The target was a PqqD family peptide modification chaperone from Actinomycetaceae.

Target sequence: MYKLAEEVSWNNVEDGAIVLVERSGEYMHLDKATCDFIDHLTNGQTVEQCIRRVAKIYPDENVTQIRMDYSTILQSLLDQRILEVV

Starting nanobody, numbered sequentially like the target: QVQLVESGGGLVQAGGSLRLSCAASGRTFRSYDMGWFRQAPGKEREFVAAITSRDGRTYYADSVKGRFTISRDNAKNTVYLQMNSLKPEDTAVYYCAAAPPGLVPISEAVILYWGQGTQVTVSS

Predicted starting complex, target first:
């Protein structure tokens, strides 16, 4: 279960979002797919549910690679303090 | 885990062109968003260009828009920076950078792997 971290400023843009992590002062650009991932996670979906959704959309993609990519994205969002574990 | 090796730097006259290459080792190259940063003597390292893995979108610093082009060749695990209309202000060490997919590498904070850099010197 994940939530958007406190003191994150979120600004939607055409190709995703630009977020400011106010604690560090860092700006980060998140692509649309990552914004969707965050939205689903913060609305109670599991990482595995998100991976299965992506695999259905892109059936030609290697599922193992999708899982690795999204696990890496999740860890980076936690490390950058964009997401927090509830 | 991923090693990034830049090449193609050198000395060039103003108005000239160079093409930088960044070869990546590892099976996961296609997963990374890739970028170029540069550091001039006495200055902080700054963003130059980025290209995303998932849709190939490109991003440029205002100072290089229209002159530089980033591209990638996933079959060769290589990212390129074509630099045209070079100016003395472009003199710097250029670093290849890799970020997780979905975190566009416009900030050093998201970079997982850095290359060792290649020197570009633009003479007047």
């Amino acid at each position: 279960m994940y939530k958007l971290a406190e003191e994150v400023s979120w600004n939607n843009v055409e190709d995703g979002a630009i977020v400011l992590v106010e604690r560090s002062g860092e700006y980060m650009h998140l692509d649309k797919a990552t914004c969707d991932f965050i939205d689903h996670l913060t609305n109670g979906q599991t990482v595995e549910q998100c991976i299965r959704r992506v695999a259905k959309i892109y059936p030609d993609e290697n599922v193992t690679q999708i899982r690795m990519d999204y696990s890496t994205i999740l860890q980076s969002l936690l490390d950058q303090r964009i997401l927090e574990v509830v | 885990q991923v090693q990034l090796v830049e090449s193609g730097g050198g000395l060039v006259q103003a108005g000239g062109s160079l093409r930088l290459s960044c070869a990546a080792s590892g099976r996961t190259f296609r997963s990374y968003d890739m970028g170029w940063f540069r550091q001039a003597p006495g200055k902080e390292r700054e963003f130059v260009a980025a290209i995303t893995s998932r849709d190939g979108r490109t991003y440029y610093a205002d100072s290089v828009k229209g002159r530089f082009t980033i591209s990638r060749d996933n079959a060769k695990n290589t990212v390129y920076l074509q630099m045209n209309s070079l100016k003395p202000e472009d003199t710097a060490v250029y670093y290849c950078a890799a970020a997780p997919p979905g975190l566009v590498p416009i900030s050093e904070a998201v970079i997982l792997y850095w290359g060792q850099g290649t020197q570009v010197t633009v003479s007047s």

All structures and changes in binding below were computed, not measured.

## Design 1: G102Y

With G102Y in the binder's CDR3, binding was expected to decrease relative to the starting design, which remained the reference. G102 had made a backbone-to-backbone hydrogen bond with target D31, whereas the tyrosine variant could not be placed reliably. Such bonds hold two chains close together, so there may have been little room for a ring.

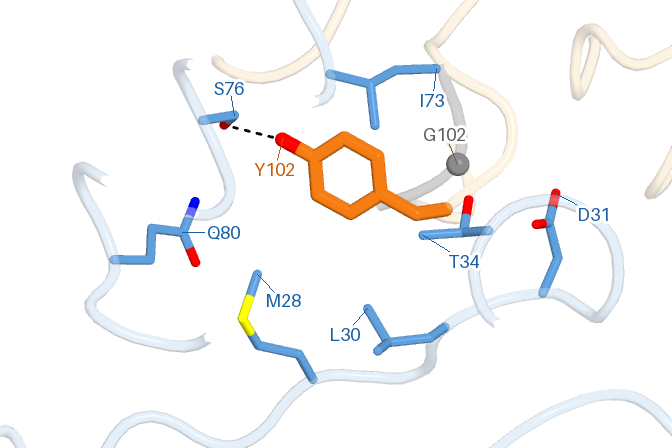
G102Y near target L30, D31 and T34, with the old side chain gray, the new one orange and target residues blue. Here and below, any dashes link polar atoms that lie close in one sampled model; some don't hold up in repeat predictions, and the text doesn't count them.

## Design 2: R54H

R54H, in CDR2, produced weaker predicted binding and was dropped. The arginine had formed a salt bridge with target D31 and hydrogen bonds to target T34 and Y70. No dependable complex emerged with histidine, which is shorter and mostly uncharged, and probably could not replace those interactions.

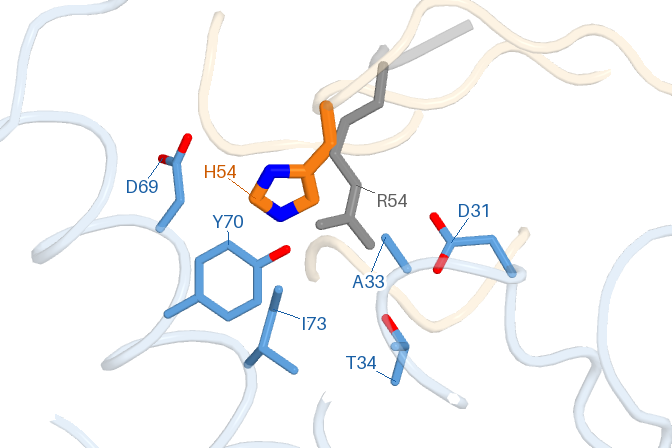
R54H with target D31, T34 and Y70.

## Design 3: G102N

G102N appeared to impair modelled binding, so the reference stood. The glycine's backbone bond to target D31 gave way to an uncertain binding mode. Asparagine is much smaller than tyrosine, which suggested that even a modest side chain was awkward here.

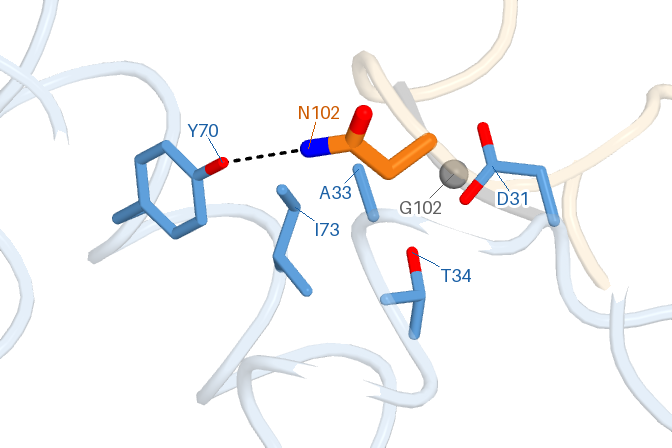
G102N alongside target D31, A33 and T34.

## Design 4: V104I

Once V104I was introduced in CDR3, binding was expected to increase, and this design became the reference. Valine had packed against target H29 and shared a backbone hydrogen bond with it. Isoleucine kept both contacts and also reached target D31. Both residues are beta-branched and suit an extended backbone, so the extra carbon likely added packing without disturbing the pairing with the target's strand.

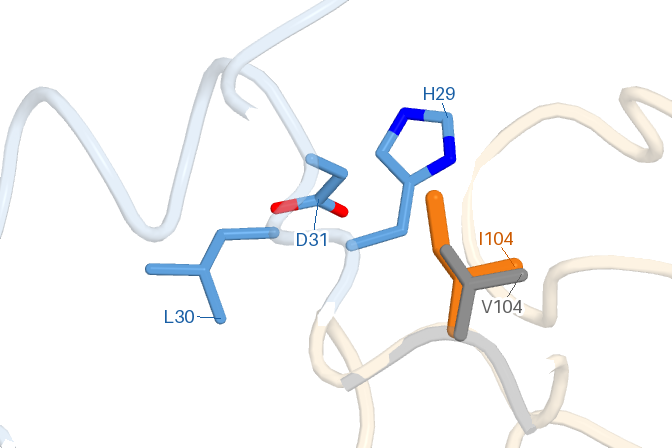
V104I beside target H29, L30 and D31.

## Design 5: I104K

I104K gave much weaker predicted binding than the new reference and was discarded. Isoleucine had rested against target H29 and D31, while the lysine variant found no convincing fit. A positive charge near an aspartate might look attractive, but compact nonpolar packing seemed to matter more.

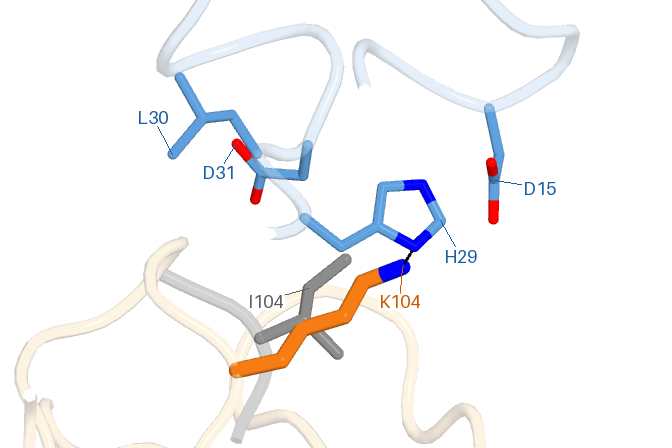
I104K with target D15, H29 and D31.

## Design 6: G102K

G102K appeared to impair binding severely in the prediction and was not kept. In the current reference, the glycine's backbone hydrogen-bonded to target T34 as well as D31. Lysine left the binder's position unresolved, again consistent with a shortage of space.

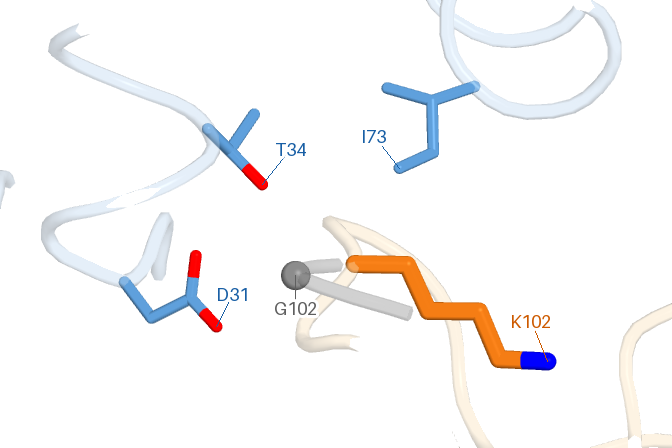
G102K near target D31, T34 and I73.

## Design 7: T28N

With T28N in the binder's CDR1, binding was expected to stay about level with the reference, which was retained. Threonine had no persistent contact with the target, and asparagine only grazed the target's helical Q65 and M68. Exchanging small polar residues at the rim presumably changed too little to matter.

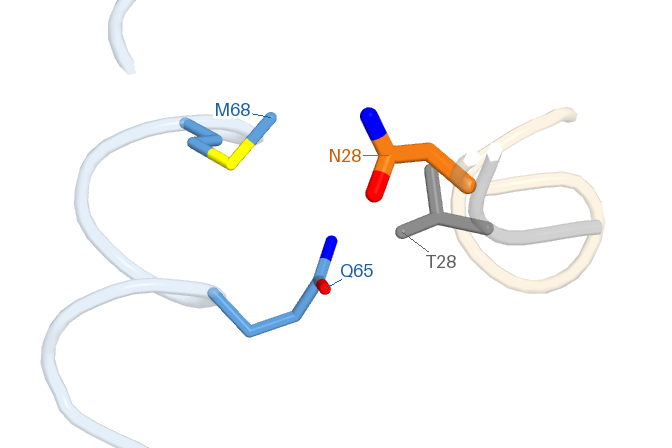
T28N next to target Q65 and M68.

## Design 8: I104D

I104D led to far weaker predicted binding, leaving isoleucine in place. The backbone bond to target H29 and the packing on H29 and D31 were replaced by an ill-defined complex. Aspartate offers little nonpolar surface, is a poor strand former and may also have been repelled by target D31.

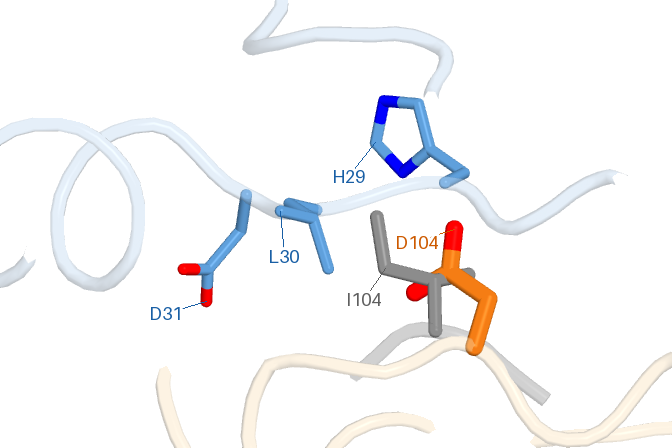
I104D against target H29, L30 and D31.

## Design 9: I104R

I104R appeared to impair computed binding, though less severely than lysine or aspartate, and was also dropped. Where isoleucine had fitted against target H29 and D31, arginine gave no trustworthy arrangement. Charges of both signs had now lost out, pointing to a preference for a branched hydrophobic residue.

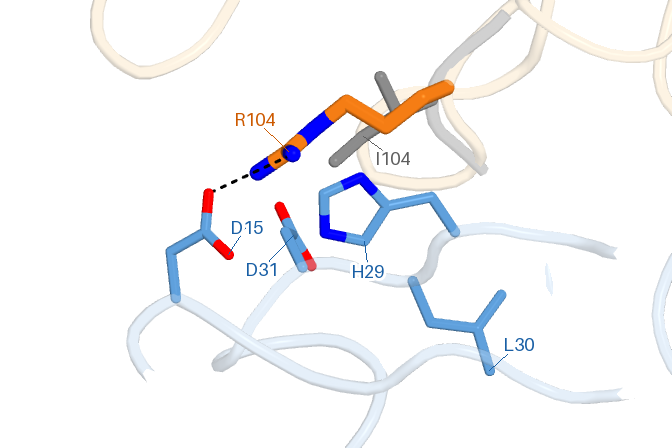
I104R with target D15, H29 and D31.

## Design 10: G102N

When G102N was tried on the reference carrying V104I, binding was expected to fall sharply, and glycine stayed. Its backbone bonds to target D31 and T34 gave way to another uncertain placement. The extra packing two residues along evidently did not make asparagine acceptable.

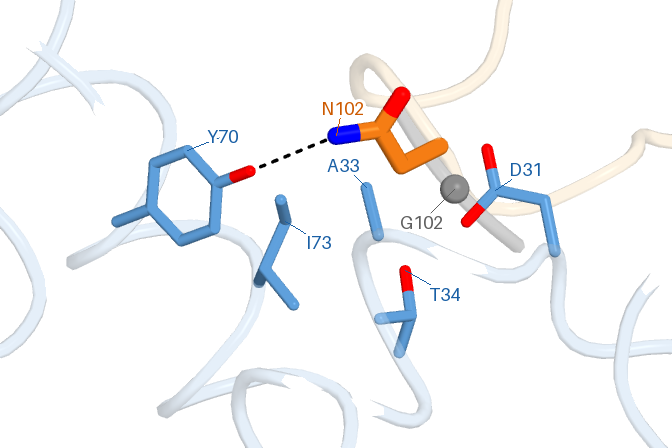
G102N near target D31, T34 and I73.

## Design 11: R54N

R54N produced much weaker predicted binding and was set aside. In this reference, R54 only brushed target D31, A33, Y70 and I73, so its contacts hardly explained a loss this large. The asparagine variant had no well-defined fit, perhaps because arginine's charge and reach mattered even without a steady salt bridge.

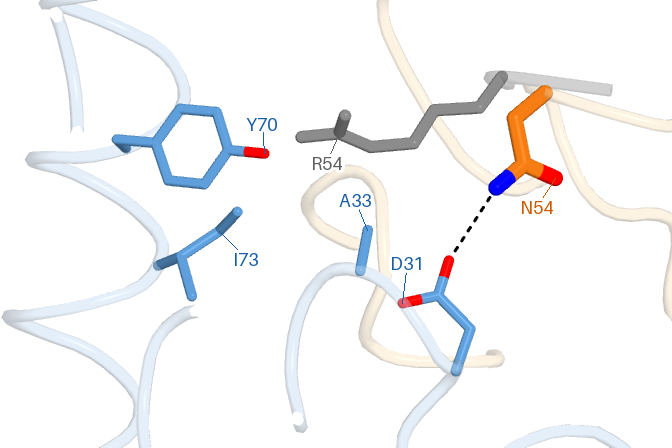
R54N among target D31, A33, Y70 and I73.

## Design 12: R54Q

R54Q appeared to impair modelled binding, less drastically than R54N, and the reference was unchanged. Arginine's light contacts around target D31 and Y70 were again exchanged for an unreliable placement. Glutamine restored some length, but all three replacements lacked a full positive charge, plausibly an important feature beside target D31.

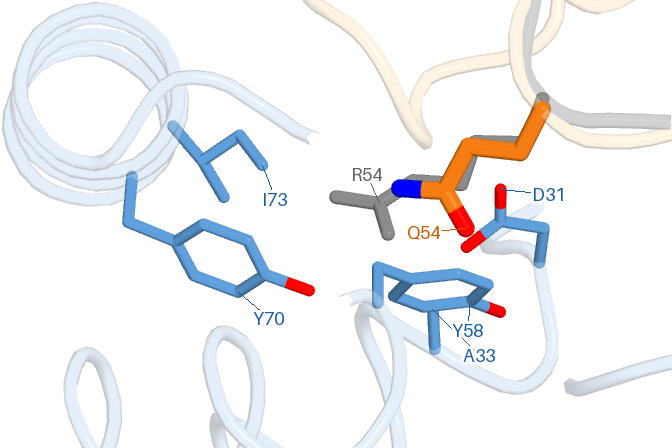
R54Q with target D31, A33, Y70 and I73.

## Design 13: P101S and G102Q

With P101S and G102Q together in CDR3, binding was expected to decrease, and neither was carried forward. The binder sat differently on the target. Proline had packed against target D69 and I73, whereas serine just skimmed target D31. Glutamine packed on target L30 and hydrogen-bonded to T34, but the glycine's backbone bond to target D31 was gone. The new contacts apparently did not make up for the old ones, although the two mutations' effects could not be separated.

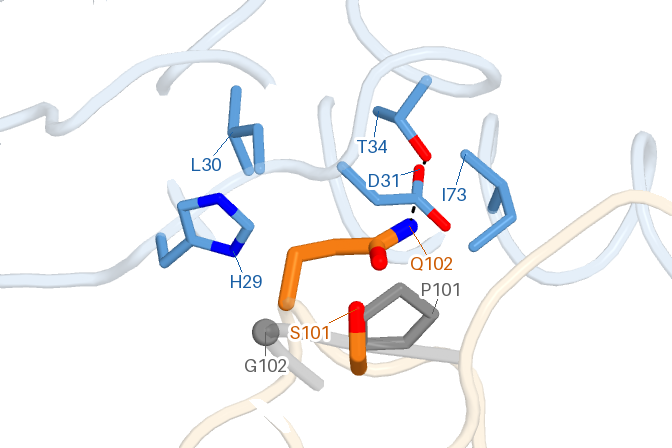
P101S and G102Q near target L30, D31, T34 and I73, with the old binder laid onto the new pose.

## Design 14: S31W and L103F

S31W in CDR1 plus L103F in CDR3 yielded weaker predicted binding, so the reference held. Binder S31 had hydrogen-bonded to target Q65 and D69, and L103 had packed against target L30. The double mutant could not be positioned with any certainty. Tryptophan may have crowded the serine's polar site, but this design could not assign the loss to either mutation.

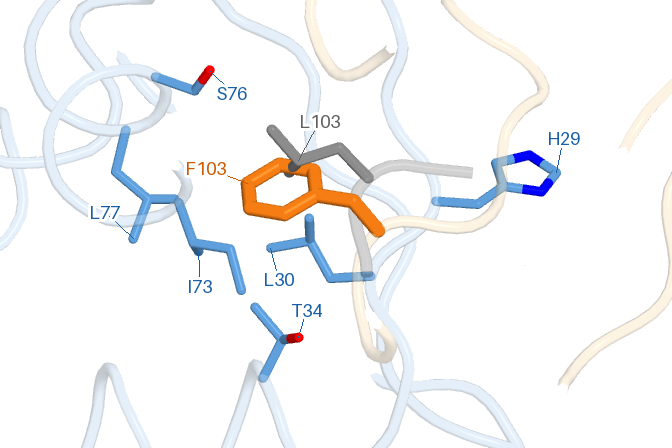
L103F with target L30, I73, S76 and L77.

## Design 15: P101I

P101I appeared to improve predicted binding greatly and became the reference, joining V104I. Proline had packed against D69 and I73 on the target's helix. Isoleucine packed only against D69, while binder T28 gained a hydrogen bond to target Q65. These contacts did not explain so large a gain. Possibly, removing the proline ring let the loop settle better while keeping a nonpolar side chain against the helix.

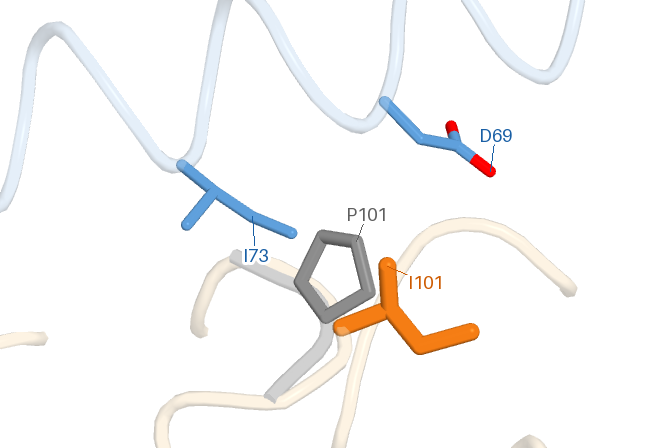
P101I beside target D69 and I73.

## Design 16: L103N

With L103N, binding was expected to drop far below the new reference, and leucine was retained. It had been in only light contact with target H29, L30, T34, S76 and L77, yet the asparagine variant had no credible binding mode. The two residues are similar in size, so the likely problem was a polar amide facing the target's leucines.

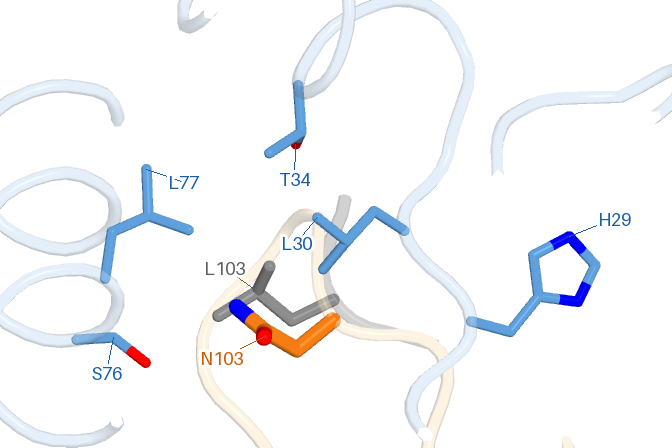
L103N near target L30, T34, S76 and L77.

## Design 17: L103F and V110P

L103F with V110P, both in CDR3, produced tighter predicted binding, and the pair entered the reference. Where leucine had sat loosely, phenylalanine packed against target M28, L30, I73, S76 and L77, spanning the strand and the helix. Proline kept valine's contact with target M28. Binder I101 gained packing on target I73 and binder A109 on target M28, while G102 lost its bond to target T34.

Better filling of this largely hydrophobic patch was a plausible explanation, but proline could also have stiffened the loop, and neither mutation was tested alone. The result hinted that S31W had been the liability in design 14, although that design also lacked P101I and V110P.

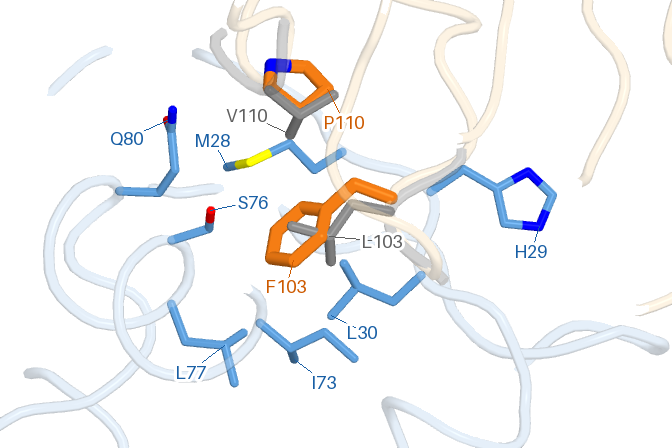
L103F and V110P with target M28, L30, I73, S76 and L77.

## Design 18: F103V and I106K

F103V with I106K, both in CDR3, appeared to impair predicted binding severely, and the reference was kept. Valine only grazed target M28, H29, L30 and Q80, giving up phenylalanine's broad packing, while lysine still lay against target H29 as isoleucine had.

The binder also shifted. Its S31 lost the hydrogen bonds to target Q65 and D69, and its R30 gained a salt bridge with target D69. Binder R54 traded its salt bridge with target D31 for one with E61 and packed on D69. An underfilled hydrophobic patch may have allowed this slippage, though the lysine could have contributed.

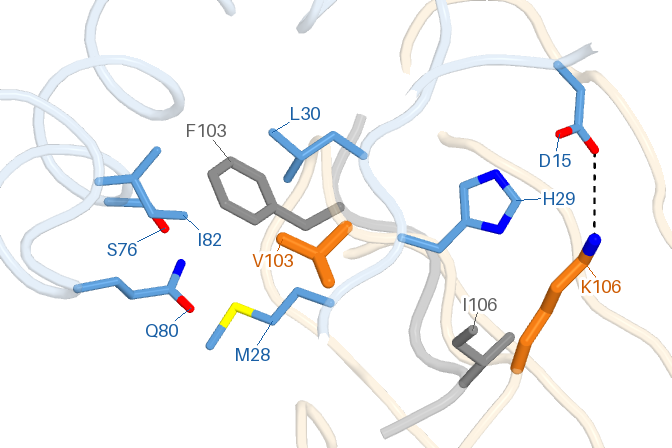
F103V and I106K near target M28, H29, L30 and Q80.

## What the predictions favored

The best design overall was design 17, carrying P101I, L103F, V104I and V110P. Its modelled interface was well defined, and it was predicted to bind far better than the starting nanobody.

Final sequence: QVQLVESGGGLVQAGGSLRLSCAASGRTFRSYDMGWFRQAPGKEREFVAAITSRDGRTYYADSVKGRFTISRDNAKNTVYLQMNSLKPEDTAVYYCAAAPIGFIPISEAPILYWGQGTQVTVSS

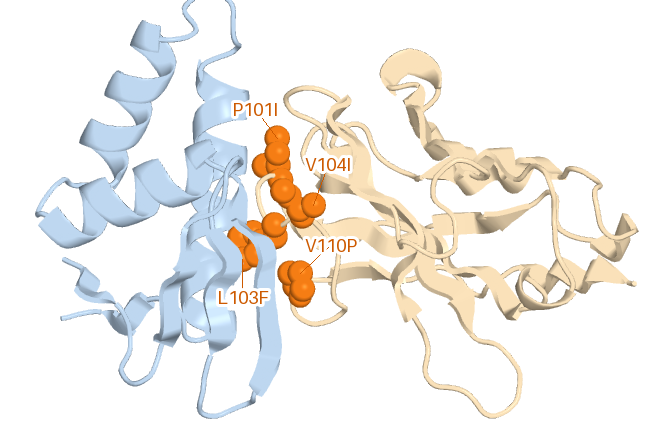
The whole final complex, with the target pale blue, the binder pale orange and side chains that differ from the start as orange spheres.

The predictions favored a CDR3 that paired with the target's strand through the backbone, with binder G102 bonding to target D31 and binder I104 to target H29. Glycine beat every alternative tried at 102, and a beta-branched hydrophobic residue suited 104, preferably isoleucine. Isoleucine at 101, against target D69 and I73, gave the largest predicted gain. Position 103 appeared to need a large nonpolar side chain between target M28, L30, I73 and L77. Phenylalanine filled that role, though it was favored only alongside proline at 110.

Polar contacts surrounded this core. Binder R54 paired with target D31 and hydrogen-bonded to Y70, and the predictions preferred it to every replacement. Binder S31 bonded to target Q65 and D69. Binder R30 paired with target E61, and binder R57 and Y59 engaged target D15, but these three were never varied. Binder D33, also untested, remained close to the like-charged target D31.

The mutations to avoid, as far as the predictions went, were a side chain at binder position 102, a charge at 104, a polar residue such as asparagine at 103, and loss of the arginine at 54. A bulky residue at binder position 31 and valine at 103 were also suspect, though each was tried only alongside another mutation.